# Side-chain swaps in a minibinder for an NAD(P)/FAD-dependent oxidoreductase

The target is an NAD(P)/FAD-dependent oxidoreductase from an Ignavibacteriales bacterium, possibly a single domain of it.

Target sequence: MKNDYDIIVVGAGPAGSMAARFAAEQGVSVLMLEKDRDVGYPVRCGEAISKAGVEEFIPSDDKWIAAKISKFSFNAPDGSEAIIDFGDAGYVLERRIFDYELARTAAEAGAEILTRAYVNGLLFDEGRVSGVKYEINGEQKEVKAKVVIAADGVESRVGRWAGLRNTH

Starting binder: AIVIAIRPQRDEDEITITVDIKDGDDIEEYTVKADVDDDGKAAANALLKKLEEDEDDDDDDGLNLPILLKIIKKEIQAEFLAPGGFDN

The two are predicted to dock like this:
Amino acid sequence: MKNDYDIIVVGAGPAGSMAARFAAEQGVSVLMLEKDRDVGYPVRCGEAISKAGVEEFIPSDDKWIAAKISKFSFNAPDGSEAIIDFGDAGYVLERRIFDYELARTAAEAGAEILTRAYVNGLLFDEGRVSGVKYEINGEQKEVKAKVVIAADGVESRVGRWAGLRNTH
Amino acid sequence: AIVIAIRPQRDEDEITITVDIKDGDDIEEYTVKADVDDDGKAAANALLKKLEEDEDDDDDDGLNLPILLKIIKKEIQAEFLAPGGFDN
């Protein structure tokens, strides 16, 4: 594994994997870091999506289609209901398998994927972010990047470290 | 290094994706909104148009702007596919 990359992606969910895949397809060096032992672990709730929407990323495959549906409804706390109509082609996803398959397409495009890699800080060079720090197998590691993509969830720790806390 | 952070939020009938791009002390924030029944294409294209309006085409160091914009588009589209699914 190299000690610098063009792009580091933090998080191997669908957004991180698609960023990593597209970047690798452009011929740049990509490292994707995922804290869990496997991409798609732990198991998440299934999600409903149109067949057309998912097929922009990956061909339909029964191994990650938990159910085929035409309509999906959810209810707000005030009792109101919203209905999403997929017509003939909606899927409920098995997210563990789906996330893994998207990450696999990123690896096939040339992205390097490192699991059990817990990103726990940023590197700085003269006040600018220059990479990330991560822990793996009880050891602290560092890797440099030209671009850091924080795909680590709605409360993005990497984004906060970059914008909310300046530690130098 | 340029830091790109994509933060999805979901209200009752709307998905909001905030994209923060930080280059040193310079932080730009973009917001894309779509109805919950969208597949994200329109929202991603709207963000790309805003980014193209705000950028020069100077690309003499590192990754060029067209590649970064396409990466951001793919990430946004995937967030509409499976919002809030990351643990890292």

All structures and binding effects here are computed predictions, so none should be taken as an experimental result.

## Step 1: A82M

Swapping A82, in the loop after the binder's second helix, for methionine is predicted to be advantageous. Alanine touches only target P14, while methionine also reaches I49, L93 and R95. Next door, binder L81 trades target F98 for G53. The long, flexible side chain probably covers nonpolar surface that a methyl group cannot reach. This design becomes the current lead.

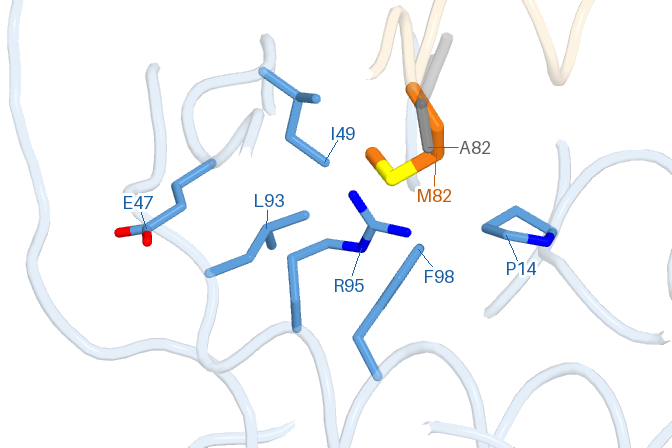
A82M, with the old side chain in gray, the new one in orange, and target residues including P14, I49, L93 and R95 in blue. Only one of the repeated predictions is pictured each time, with dashes for its possible hydrogen bonds; the text goes by what most predictions agree on, which may be fewer bonds.

## Step 2: I2F

I2F, in the binder's first strand, is predicted to be damaging and is dropped. The backbone hydrogen bonds to target K146 and V148 survive, and the ring adds contact with V147. However, binder A1 loses its packing and backbone hydrogen bond with target V129, suggesting that the extra bulk displaces the binder's N-terminus.

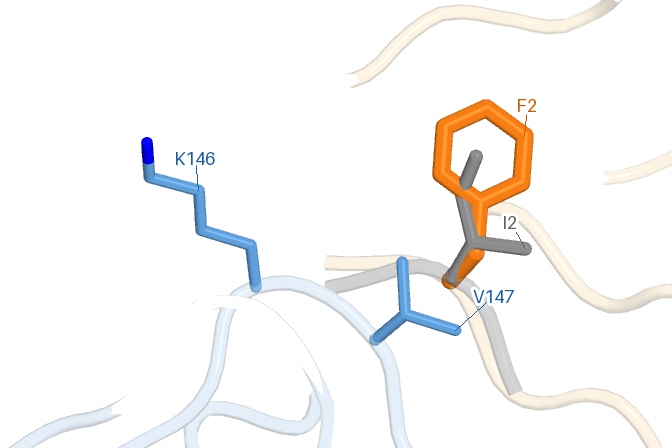
I2F beside target K146 and V147.

## Step 3: R7N

Further along that strand, R7N is predicted to be tolerated, without a gain. Arginine rests against target S156, near the like-charged R165. Asparagine removes that charge and hydrogen-bonds to S156, but the binder's second helix loses contacts with target A19 and F22, which may offset any benefit. R7 stays.

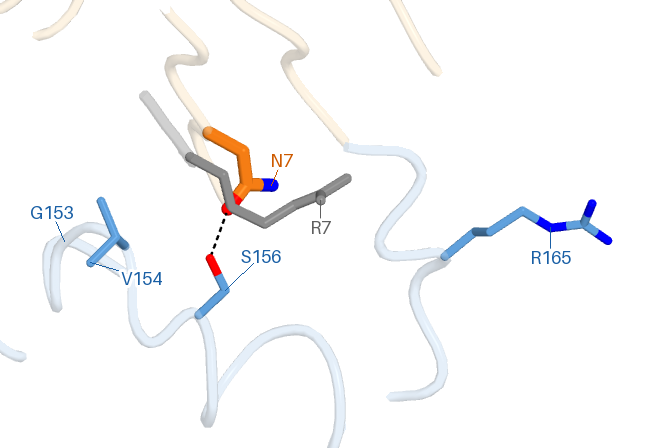
R7N with target V154, S156 and R165.

## Step 4: P8V

The first-strand swap P8V is predicted to be neutral and is not kept. Proline only grazes target V154, and valine finds no lasting partner. Valine generally suits strands better, but this side chain seems too peripheral to matter.

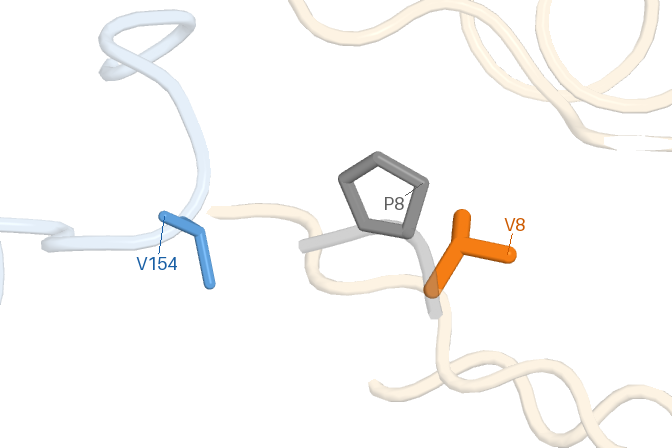
P8V and target V154.

## Step 5: L63E and L81F

Together, L63E and L81F are predicted to be damaging, so neither goes forward. Binder loop residue L63 lies against target D6, I7, K146 and V147, and glutamate holds none of these contacts. In the second helix, F81 keeps leucine's target partners I49, G53 and F57 and adds V54. Losing a hydrophobic anchor at 63 is the likelier cause, though the swaps are not tested separately.

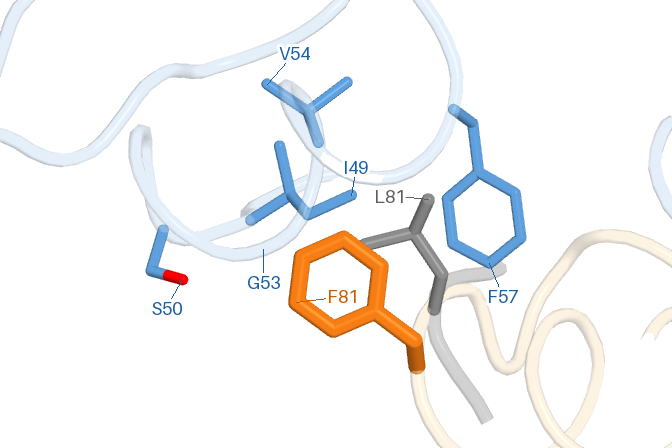
L81F among target I49, G53, V54 and F57.

## Step 6: R7M

R7M is predicted to be tolerated, leaving the current lead unchanged. Methionine sits against target S156 as arginine does, with no positive charge near R165. Since neither uncharged replacement helps, that repulsion probably costs little.

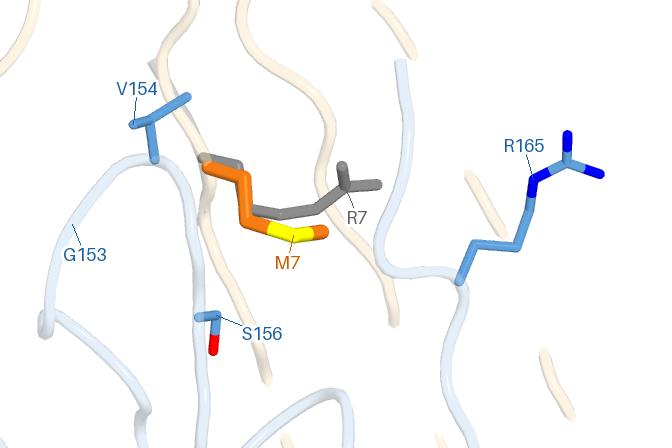
R7M near target G153, S156 and R165.

## Step 7: V3L

For V3L, in the first strand, the predicted effect is neutral. Leucine retains target V129 and A162 and extends to L122 and V148, but binder A1 lets go of target V129 and K146. The gains and losses may cancel, and V3 remains.

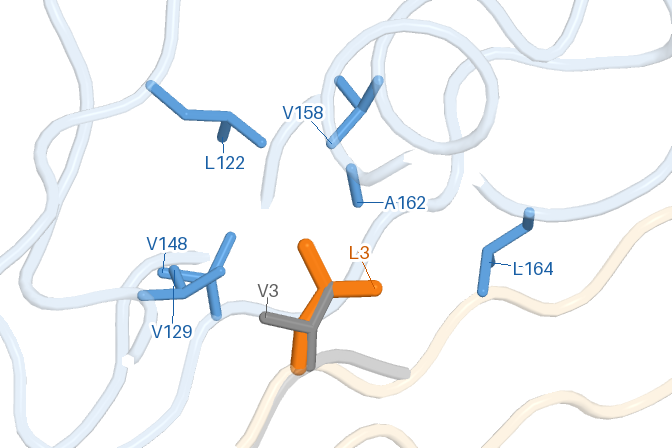
V3L with target L122, V129, V148 and A162.

## Step 8: D20E

Lengthening a second-strand side chain with D20E is predicted to be tolerated. Both acids lean on target L164, and the extra methylene finds nothing new. The current lead keeps aspartate.

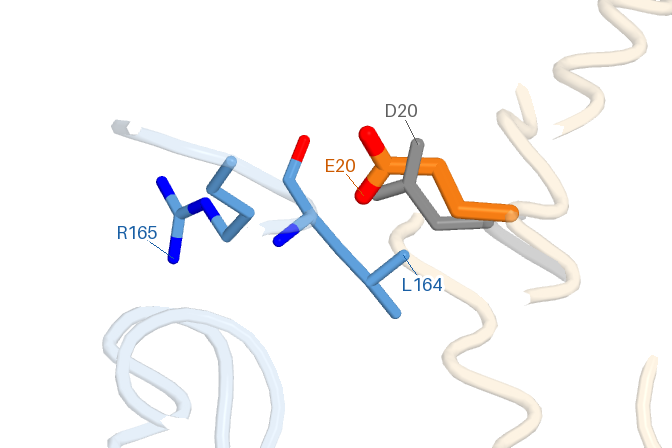
D20E alongside target L164 and R165.

## Step 9: I71L and E79K

The second-helix pair I71L and E79K is predicted to be damaging and is discarded. Position 71 still meets target A19, F22 and A23, and position 79 still meets A15, although binder E75 slips off target A19. These contacts explain little. Altered branching, charge reversal or both could be responsible.

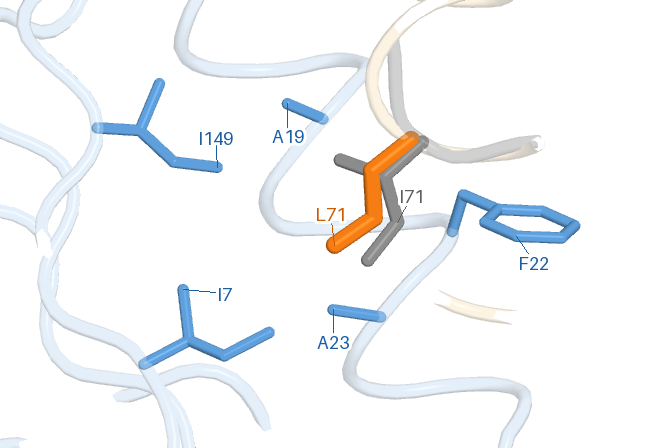
I71L facing target A19, F22 and A23.

## Step 10: A78M

A78M, also in the second helix, is predicted to be strongly advantageous. Alanine reaches target A15 and M18, and methionine keeps both while adding P14, F57 and L102. It probably fills a hydrophobic hollow between target helices, outweighing the contact that binder I71 loses with target F22. A78M joins A82M in the current lead.

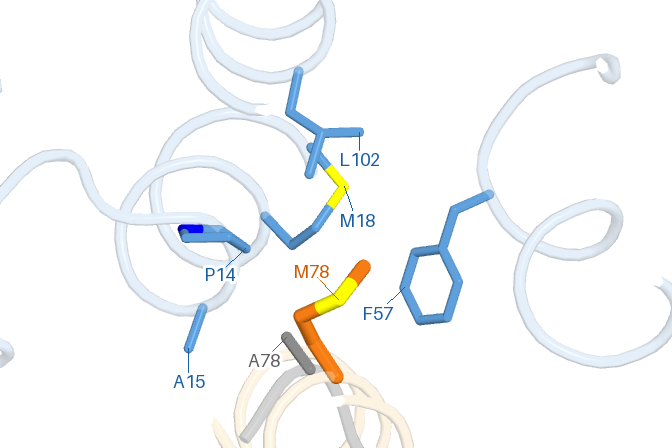
A78M amid target P14, A15, M18, F57 and L102.

## Step 11: A1R and E29D

Combining A1R at the N-terminus with E29D in the third strand is predicted to be damaging. Arginine gains a salt bridge to target D125 but gives up the backbone hydrogen bond to V129 and the contact with K146. Binder D29, shorter than glutamate, loses the salt bridge to target R165. Either loss could matter, and both swaps are left behind.

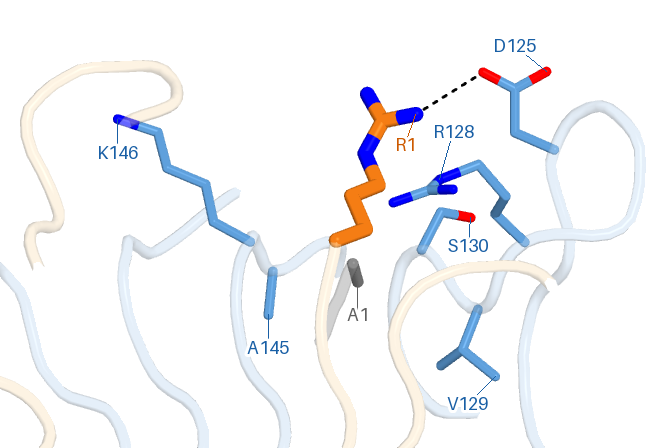
A1R with target D125, V129, S130 and K146.

## Step 12: L81M

On its own, L81M is predicted to be damaging, so leucine stays. Both side chains touch target I49, G53 and F57, which leaves the result without a clear local explanation. Branched leucine may fit more snugly, or the cost may lie at binder L63, which loses target D6 and K146.

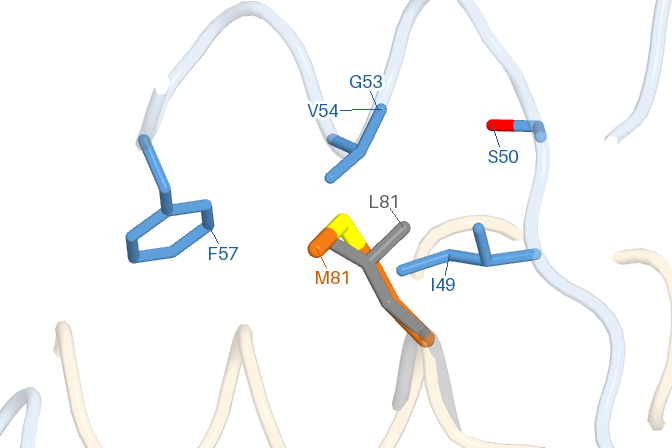
L81M against target I49, G53 and F57.

## Step 13: A5E and E12G

A5E in the first strand and E12G in the following loop are jointly predicted to be advantageous. Where alanine only brushes the target, E5 settles against A150 and hydrogen-bonds to S156, despite the nearby negative charge of D152. Position 12 makes only glancing contact before and after. Elsewhere, binder P83 gains target F74, while binder R7 leaves S156.

The new hydrogen bond is a plausible contributor, but glycine could also relax the loop, so the credit belongs to the pair. Both enter the current lead.

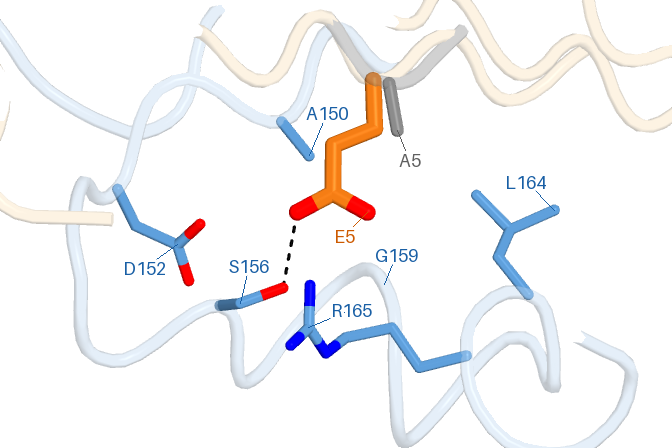
A5E near target A150, D152 and S156.

## Step 14: I4V and F86I

I4V with F86I is predicted to be neutral, and neither is adopted. Valine preserves the first strand's backbone bonds to target V148 and A150, while its packing shifts from V147 to I149. Position 86, in the binder's tail, has no stable contact either way. The intact strand pairing may be why little changes.

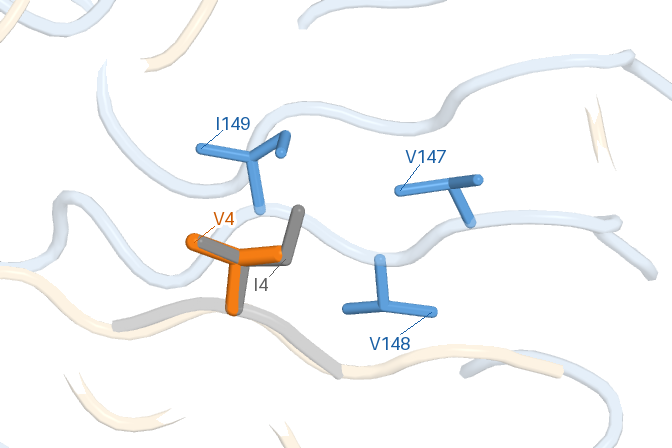
I4V along target V147, V148 and I149.

## Step 15: G84D

In the same tail, G84D is predicted to be tolerated but is not carried forward. Glycine skims target E47 and F74, whereas aspartate presses against both. Repulsion from E47 may cancel the benefit of closer packing.

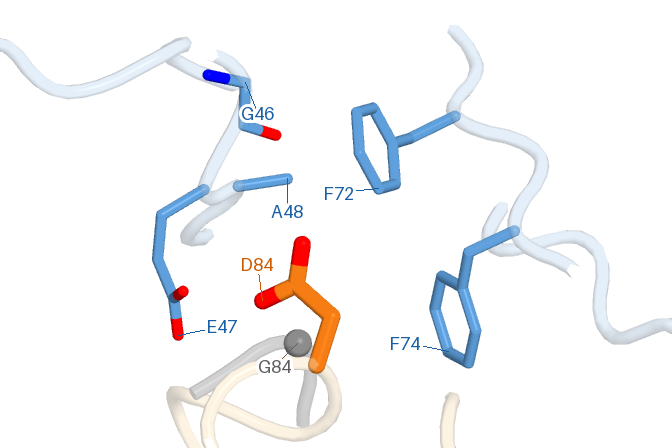
G84D beside target E47 and F74.

## Step 16: D37F and Q77R

The loop swap D37F, paired with Q77R in the second helix, is predicted to be damaging. F37 makes firmer contact with target I84 than aspartate does, and R77 keeps F57 while adding a salt bridge to E56. However, binder D61 and G85 lose hydrogen bonds to target K146 and E47, respectively, and binder P83 leaves target F74. Those losses may outweigh the gains, though neither swap can be singled out. Both are dropped.

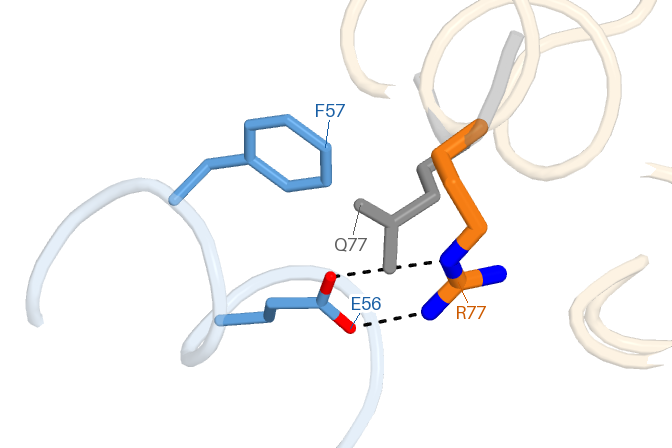
Q77R with target E56 and F57.

## The resulting design

The best design is the one from step 13, carrying A5E, E12G, A78M and A82M. Together these are predicted to be highly advantageous over the start, and the interface is modelled with confidence.

Final binder: AIVIEIRPQRDGDEITITVDIKDGDDIEEYTVKADVDDDGKAAANALLKKLEEDEDDDDDDGLNLPILLKIIKKEIQMEFLMPGGFDN

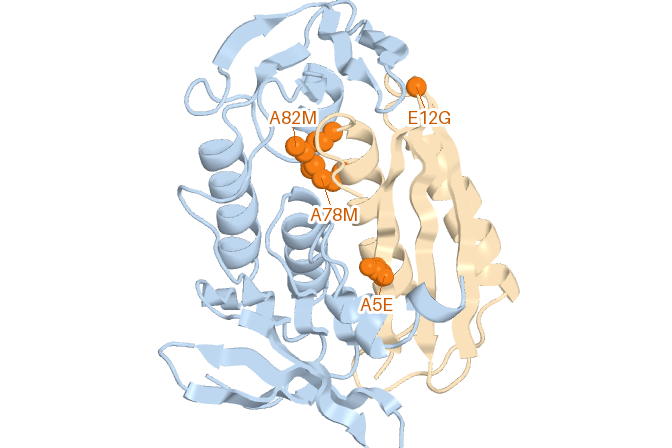
The whole complex, with the target in pale blue, the binder in pale orange and the changed side chains as orange spheres.

## What this target wants from a binder

The predictions favor long, flexible hydrophobic side chains around target P14. Methionine at binder position 78 gives the largest predicted gain, and methionine at 82 helps too. Between them, position 81 does better with leucine than with methionine against target I49, G53 and F57.

The other main attachment is backbone pairing, from binder A1, I2 and I4 to target V129, K146, V148 and A150. Modest aliphatic side chains suit this stretch. Glutamate at 5, reaching target S156, is favored in combination with glycine at 12. Positions 3, 7, 8, 20 and 84 accept the replacements tried without benefit.

The predictions argue against phenylalanine at 2. Less firmly, because the evidence comes from paired swaps, they favor keeping a hydrophobic L63, a full-length glutamate at 29, and I71 and E79. They also caution against buying a new salt bridge or extra packing at the expense of existing backbone hydrogen bonds.